# Recognition of a DUF1905 protein by an antibody Fv

The target was a DUF1905 domain-containing protein from the Bacteroidota/Chlorobiota group: MEFDHAFLAPVLLTRGGMTPHKLPLPDSVAEALSDAPTRRMIGTINGEPFRQALHTSKTDGFQFLALSKARMKALDLEQGALVEVELSADPEPDRIDLGDELEAALATDAEARAVWDGLTPGLQRGIAYTVTSAKRAETRASRAADTVRRLREGTHERLKRRW

The starting antibody Fv: VH: EVQLVESGGGLVQPKGSLKLSCAASGFTFSDYGMNWVRQAPGKGLEWVARILNEDNGYATYYADSVKDRFTISRDDSQSMLYLQMNNLKTEDTAMYYCVRPKNKSSRTNDKGYFKYWGQGTLVTVSA VL: DIQMTQSTSSLSASLGDRVTISCRASQDVDFFFNWYQQKPDGTVKVLIYYVYSLASGVPSRFSGSGSGTDYSLTISNLEQEDIATYFCQQILGTSPTFGGGTKLEIK

Structure prediction before any mutation:
């Protein structure tokens, strides 16, 4: 897949250590994307696929991609590393990636699928991430099965949190 | 603890030669690109040369002011960095620092900020 | 090569002052910009890397700002140990160049 923008980005240290590491966009790339129909991006980080929204630093104003701790570990990254980024505006910004394991598990449980289809996109993304974030396929499959069971039972922890 | 200890500085006449060494310890030397930075008396810092690790082909880079006169090299088995300086000029008079970037060398991470500095070795080029 | 200019070569300030040191690059260097401190004994340490990030052990009274070609180092509440020379550096090009330095003295 060919992407509209390619650049090197440093992995920035978060202030206070509590927020995710950041991959800043060069100003020229951020300006080019200002007219894009969505702030959701699709691309690669050191060749590994990603889909996420651009963020803006409240303190310093630059735009960035967030790096989760899981992605940092999976790509063997540390603060100050330089990574290759390729990205475009996401052509399907509302589509939610389930991953093979969760898609398969939902396909075999119509009751869980009905509960799933009734969730907001935000809940769907959050729950899907609990499965897709696992590094090993057997862990993803286990989490997918557990997710489907909890959806059917109404016991998924993301469905219980209400503050 | 990361330590970088330079040696080999001294007094040399113009057009002479000198070889600097840097003994590295406290880290896996072969994982990192290494640099030389110099500072002439009363002047600012000047980057001199860089050598990448084995995975990046030991590629070398030089400042224009020293190109074709200086050769950077390394011996990973002894954790040593070297700078061979030939055809020395009076403007080469400086404190020479062995410098390691923060991050390990990689395909995309050959240009790091300079986290670790040695104490330096003085080279004086004088008639 | 990318030229780094620190137009102020020396600066005097009082303890407790807020001090700003400037650096200009000859072209846009984005986030590939650092600040270093050299103490009077010659010891060099990175203070701030990639424009904004404080190096380990650097007090929070130090901060960096800037973009494009114009960058600044700010020291709030100046202390005695801040007597040093401060160098900017770009690492965008293949030749990572330094500014000429700004020597900070306390009155």
């Amino acid at each position: 897949m060919e992407f509209d923008h390619a650049f090197l980005a440093p992995v920035l240290l978060t202030r206070g250590g509590m927020t995710p590491h950041k991959l800043p966009l060069p100003d020229s790339v951020a300006e080019a994307l200002s007219d894009a129909p969505t702030r959701r991006m699709i691309g690669t980080i050191n060749g590994e696929p990603f889909r996420q929204a651009l963020h803006t630093s409240k303190t310093d104003g630059f735009q960035f991609l967030a790096l989760s701790k899981a992605r940092m570990k999976a790509l063997d990254l540390e603060q100050g590393a330089l990574v290759e980024v390729e990205l475009s505006a996401d052509p399907e910004p509302d589509r939610i990636d389930l991953g093979d394991e969760l898609e398969a598990a939902l396909a075999t449980d119509a009751e869980a699928r009905a509960v799933w289809d009734g969730l907001t996109p935000g809940l769907q993304r959050g729950i899907a991430y609990t499965v897709t974030s696992a590094k090993r396929a057997e862990t993803r499959a286990s989490r997918a099965a557990d997710t489907v069971r909890r959806l059917r039972e109404g016991t998924h922890e993301r469905l219980k949190r209400r503050w | 603890e990361v330590q970088l200890v330079e040696s080999g500085g001294g007094l040399v006449q113009p057009k002479g030669s000198l070889k600097l060494s840097c003994a590295a310890s406290g880290f896996t030397f072969s994982d990192y690109g290494m640099n030389w930075v110099r500072q002439a008396p009363g002047k600012g810092l000047e980057w001199v040369a860089r050598i990448l690790n084995e995975d990046n082909g030991y590629a070398t880079y030089y400042a224009d002011s020293v190109k074709d006169r200086f050769t950077i090299s390394r011996d990973d088995s002894q954790s040593m960095l070297y700078l061979q300086m030939n055809n020395l000029k009076t403007e080469d008079t400086a404190m020479y620092y062995c410098v390691r970037p923060k991050n390990k060398s990689s395909r995309t991470n050959d240009k790091g900020y300079f986290k670790y500095w040695g104490q330096g070795t003085l080279v004086t080029v004088s008639a | 090569d990318i030229q780094m200019t620190q137009s102020t070569s020396s600066l005097s300030a009082s303890l407790g002052d807020r001090v700003t040191i400037s650096c200009r690059a000859s072209q846009d260097v984005d986030f590939f910009f650092n600040w270093y401190q050299q103490k009077p004994d010659g010891t060099v340490k990175v203070l701030i890397y990639y424009v904004y990030s404080l190096a380990s052990g650097v007090p929070s009274r130090f901060s960096g700002s800037g973009s494009g070609t114009d960058y600044s180092l700010t020291i709030s509440n100046l202390e005695q140990e801040d007597i040093a020379t401060y160098f900017c550096q770009q690492i965008l090009g293949t030749s990572p160049t330094f500014g000429g330095g700004t020597k900070l003295e306390i009155k």

HC and LC mark the antibody's heavy and light chains, each numbered sequentially; unprefixed residues belong to the target. All structures and binding effects described here came from computation, not experiment.

The site comprised strands and adjoining loops. LC F31, LC F32, LC Y50 and LC Y52 covered a largely nonpolar surface including L8, P10, L12, P24, F62 and L82. HC K102 and HC R107 formed salt bridges with E78 and E84, respectively.

## 1. LC D30->F

This mutant underperformed the parent, the best design so far, by a wide margin in silico. In CDR-L1, LC D30 had packed against P26, near the like-charged D27. With phenylalanine, no reliable pose emerged, suggesting that a bulky ring suited this spot poorly.

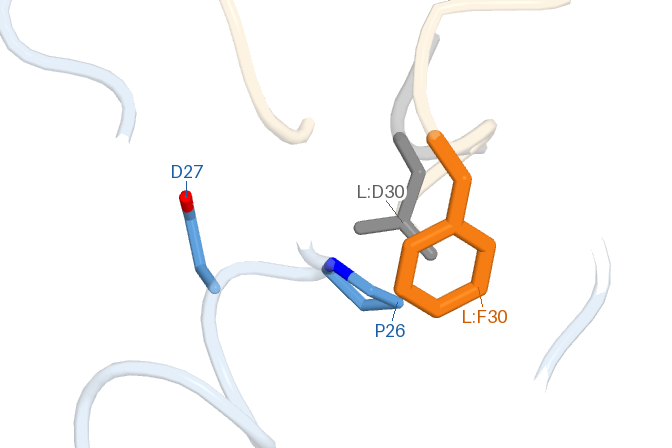
LC D30->F near P26 and D27, with the old side chain gray, the new one orange and target residues blue. Here and below, any dashes link polar atoms that lie close in one sampled model; only those that persist from model to model count as bonds in the text.

## 2. LC F31->N

Asparagine was predicted to diminish binding sharply. LC F31 had rested against P10, P24 and F62, and the mutant could not be placed with confidence. A small amide was probably a poor substitute on that hydrophobic patch.

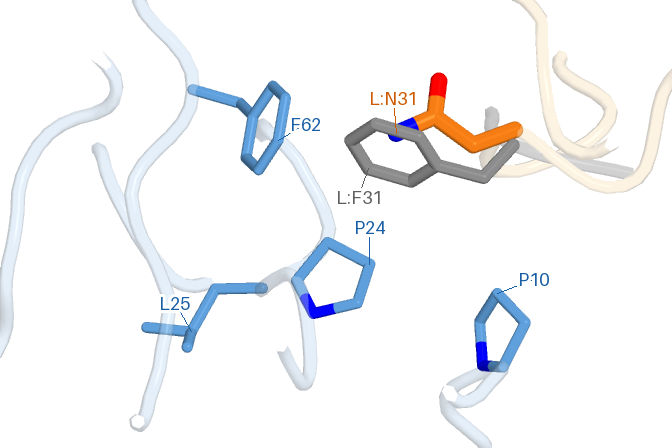
LC F31->N laid onto the parent's pose, with P10, P24, L25 and F62.

## 3. HC T108->S/LC D30->A

The pair was predicted to boost binding and became the parent. In CDR-H3, serine gave up threonine's packing on L8 and E84, while LC A30 still touched P26. HC K111 reached L8, and LC D28 hydrogen-bonded to the backbone of D27 and S28. Meanwhile, HC K102 and HC N103 lost their polar links to E78, and LC Y50 left L12. Neither edit could be credited alone.

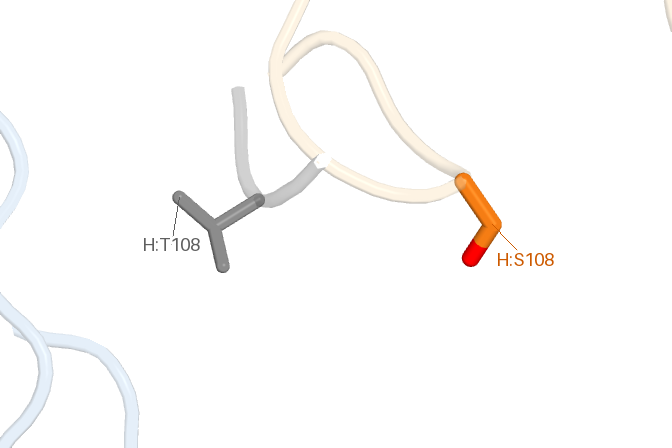
HC T108->S, with the old binder laid onto the new pose and no target residue close enough to draw.

## 4. LC S53->A

In silico, this mutant fell far below the parent. The hydroxyl of LC S53, in CDR-L2, had hydrogen-bonded to Q79. Alanine cannot do so, and the pose became uncertain, pointing to a need for a polar group here.

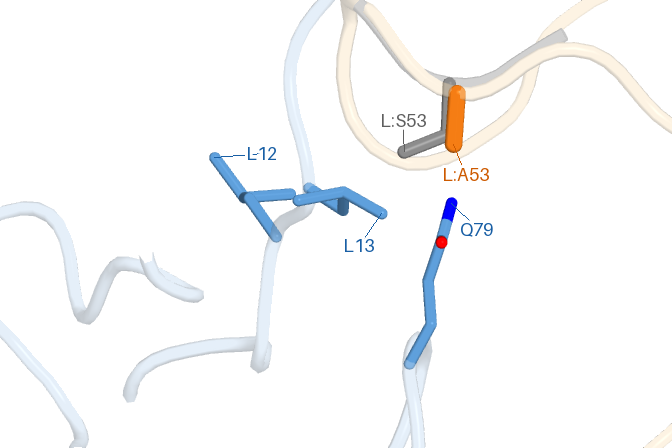
LC S53->A beside L12, L13 and Q79.

## 5. LC F31->Y

Tyrosine greatly diminished predicted binding. No dependable pose replaced the packing of LC F31 on P10, P24 and F62. The added hydroxyl may have lacked room or a hydrogen-bonding partner.

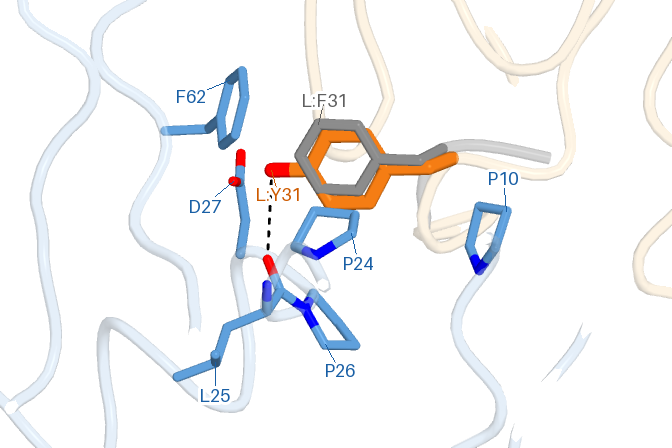
LC F31->Y among P10, P24, L25, P26, D27 and F62.

## 6. LC F31->L/LC Y50->H

The double mutant underperformed badly in silico. It replaced the rings that had covered P10, P24 and F62 (LC F31) and P10, G80 and L82 (LC Y50), and its placement was unresolved. Smaller side chains plausibly covered less surface, though their separate effects were unknown.

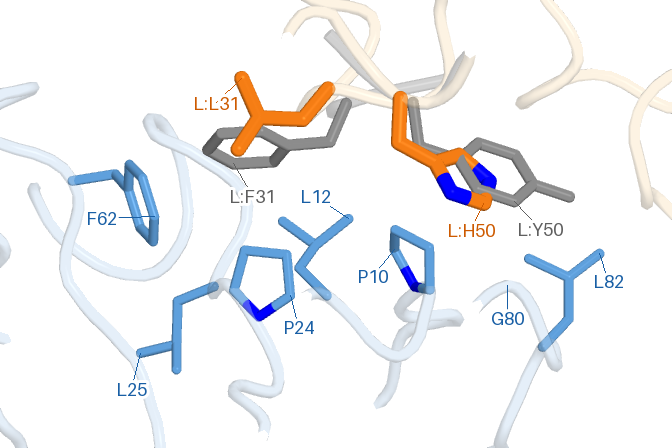
LC F31->L/LC Y50->H with P10, L12, P24, L25, F62, G80 and L82.

## 7. LC S53->E

Glutamate outperformed the parent in silico and was carried forward. It retained serine's hydrogen bond to Q79, packed against L12 and added hydrogen bonds to the backbone of L13 and T14. Its length probably brought a carboxylate within reach of that loop's amide groups.

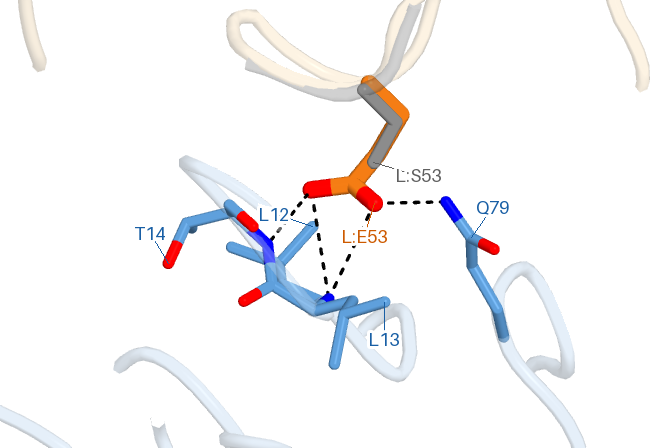
LC S53->E beside L12, L13, T14 and Q79.

## 8. LC D28->I/LC Y49->F

Predicted binding was essentially unchanged, and the parent was kept. Isoleucine forfeited the hydrogen bonds of LC D28 to the D27 and S28 backbone. In the framework, LC F49 packed on Q79, which tyrosine had only grazed. HC K102 regained E78 and HC N103 met L82, while contacts with L82 (HC K111), P26 (LC A30) and P10 (LC F32) lapsed. Gains and losses may have cancelled.

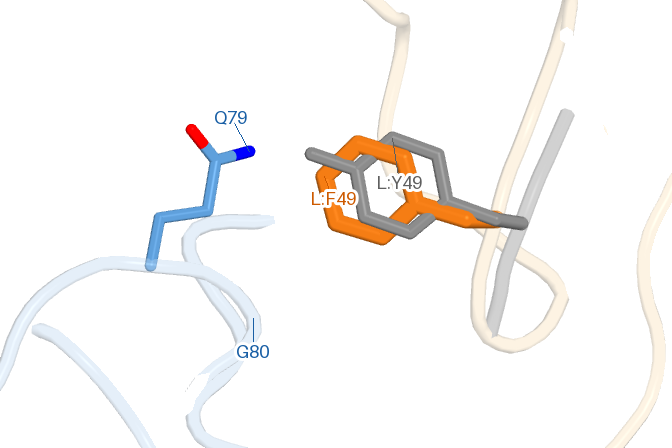
LC Y49->F near Q79 and G80.

## 9. LC Y52->I

A steep drop in binding was predicted for isoleucine. LC Y52 had spanned L12, T14, D60 and F62; its replacement reached only F62, and LC E53 lost its bond to the T14 backbone. The broad ring seemingly both covered the target and supported its neighbor.

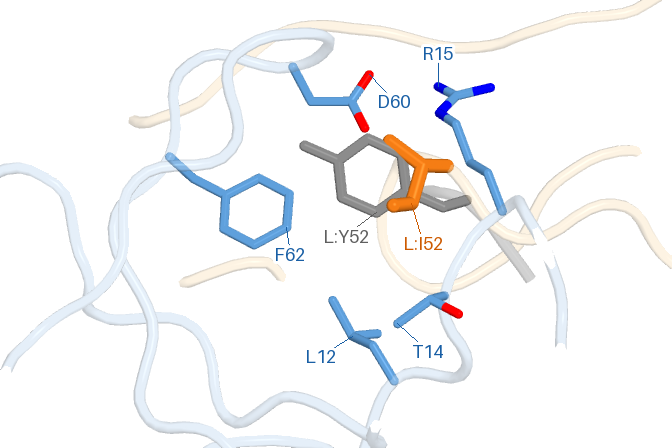
LC Y52->I with L12, T14, R15, D60 and F62.

## 10. HC S108->E/LC Y50->R

Together, these edits were predicted to diminish binding severely. HC S108 had merely brushed L8, whereas LC Y50 had lain on P10, G80 and L82. No credible pose was found. Placing charge against nonpolar surface may have been costly, but neither edit was isolated.

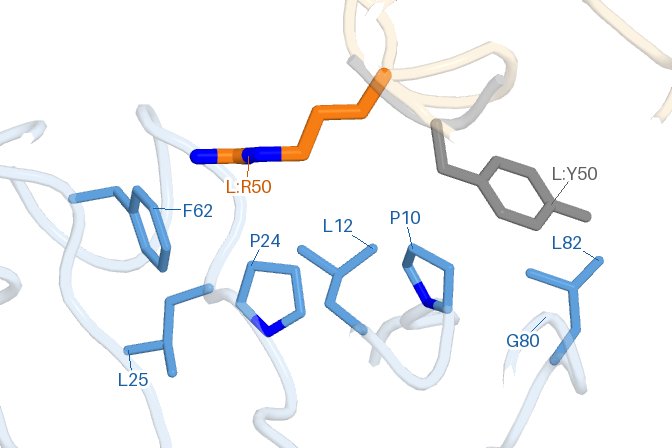
LC Y50->R with P10, L12, P24, L25, F62, G80 and L82.

## 11. LC Y49->T

Threonine underperformed in silico. Tyrosine had skimmed Q79 and G80, and threonine skimmed only Q79. HC K102 and HC N103 recovered their links to E78, and the latter packed on G80, but HC K111 left L82 and LC D28 lost its bonds to the target backbone. These mixed changes did not clearly explain the decline.

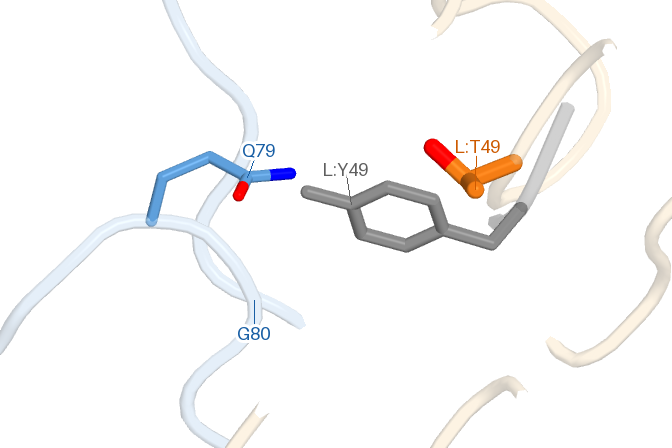
LC Y49->T near Q79 and G80.

## 12. LC Y50->V

This edit diminished predicted binding. Valine kept the contact with P10 and picked up L12, but surrendered G80 and L82. A short, branched side chain apparently could not span the surface that tyrosine had covered.

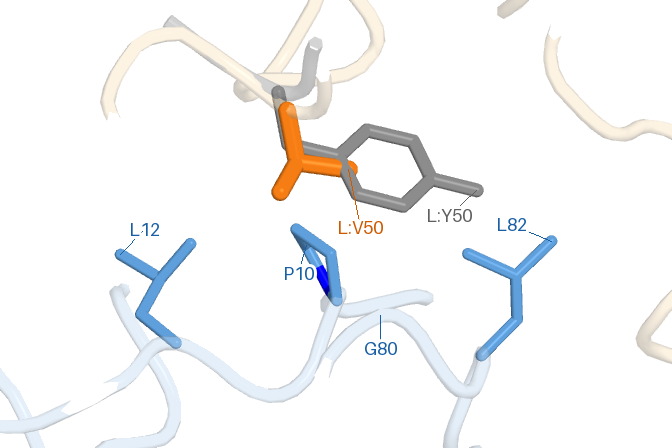
LC Y50->V with P10, L12, G80 and L82.

## 13. LC A30->E

The mutant outperformed the parent in silico and replaced it. Like alanine, glutamate packed on P26. HC K102 re-formed its salt bridge with E78, while HC K111 left L82 and LC D28 released the D27 and S28 backbone. Similar shifts had accompanied the decline with LC Y49->T, so contacts left the gain unexplained. Negative charge was evidently acceptable here.

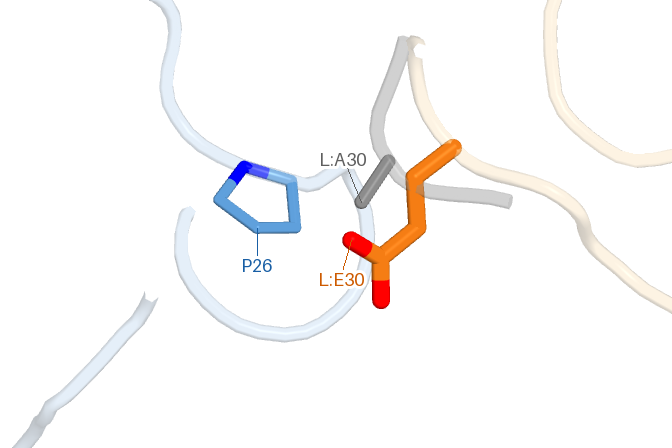
LC A30->E beside P26.

## 14. LC E53->F

Phenylalanine was predicted to diminish binding drastically. LC E53 had packed on L12 and L13 and hydrogen-bonded to Q79 and the L13 and T14 backbone. The mutant had no well-defined pose. Like alanine, phenylalanine lacks a polar side-chain group, which probably mattered more than size.

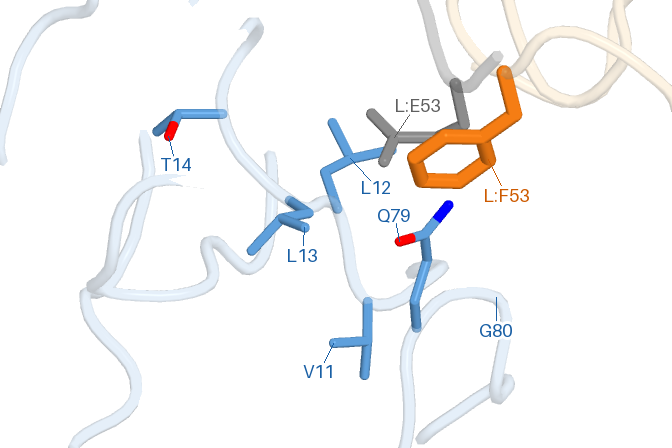
LC E53->F among V11, L12, L13, T14, Q79 and G80.

## 15. LC Y50->H/LC Y52->V

This combination fared far worse than the parent in silico. It removed the tyrosines covering P10, G80 and L82 on one side and L12, T14, D60 and F62 on the other, leaving the pose in doubt. The result agreed with the single edits at these positions, without apportioning the loss.

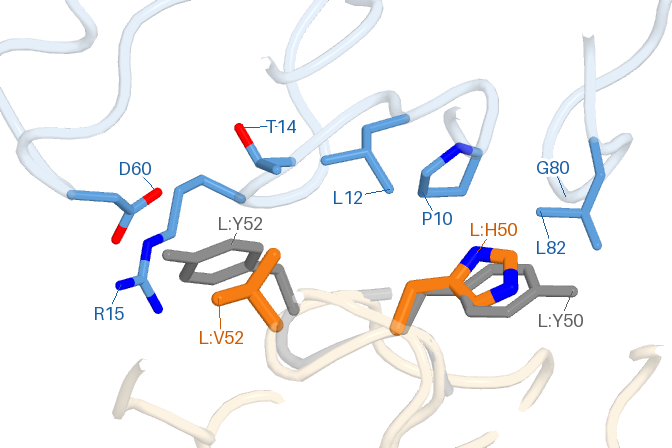
LC Y50->H/LC Y52->V with P10, L12, T14, R15, D60, G80 and L82.

## The resulting design

The best design, mutant 13, carried HC T108->S/LC D30->E/LC S53->E. It far outperformed the starting Fv in silico, and its interface was predicted with confidence.

Its sequence: VH: EVQLVESGGGLVQPKGSLKLSCAASGFTFSDYGMNWVRQAPGKGLEWVARILNEDNGYATYYADSVKDRFTISRDDSQSMLYLQMNNLKTEDTAMYYCVRPKNKSSRSNDKGYFKYWGQGTLVTVSA VL: DIQMTQSTSSLSASLGDRVTISCRASQDVEFFFNWYQQKPDGTVKVLIYYVYELASGVPSRFSGSGSGTDYSLTISNLEQEDIATYFCQQILGTSPTFGGGTKLEIK

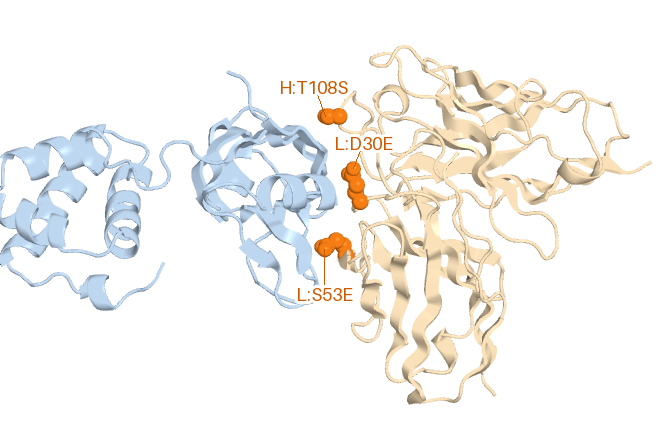
The final complex, target pale blue and binder pale orange, with side chains differing from the start as orange spheres.

## What the target favors

The predictions favor an aromatic light-chain core: phenylalanine at LC 31 against P10, P24 and F62, tyrosine at LC 50 over P10, G80 and L82, and tyrosine at LC 52 across L12, T14, D60 and F62. Beside it, they favor a hydrogen-bonding side chain at LC 53, with glutamate, the best tried, engaging Q79 and the L13 and T14 backbone.

At the margins, they favor glutamate at LC 30 beside P26 and a ring at LC 49, where tyrosine ultimately hydrogen-bonded to Q79. Further modelled contacts, never edited directly, joined LC F32 to L8 and P10, HC K111 to L8, HC K102 to E78, and the LC G64 backbone to R15.

The predictions disfavor shrinking the core rings, adding a hydroxyl at LC 31, placing phenylalanine at LC 30, and making LC 53 nonpolar.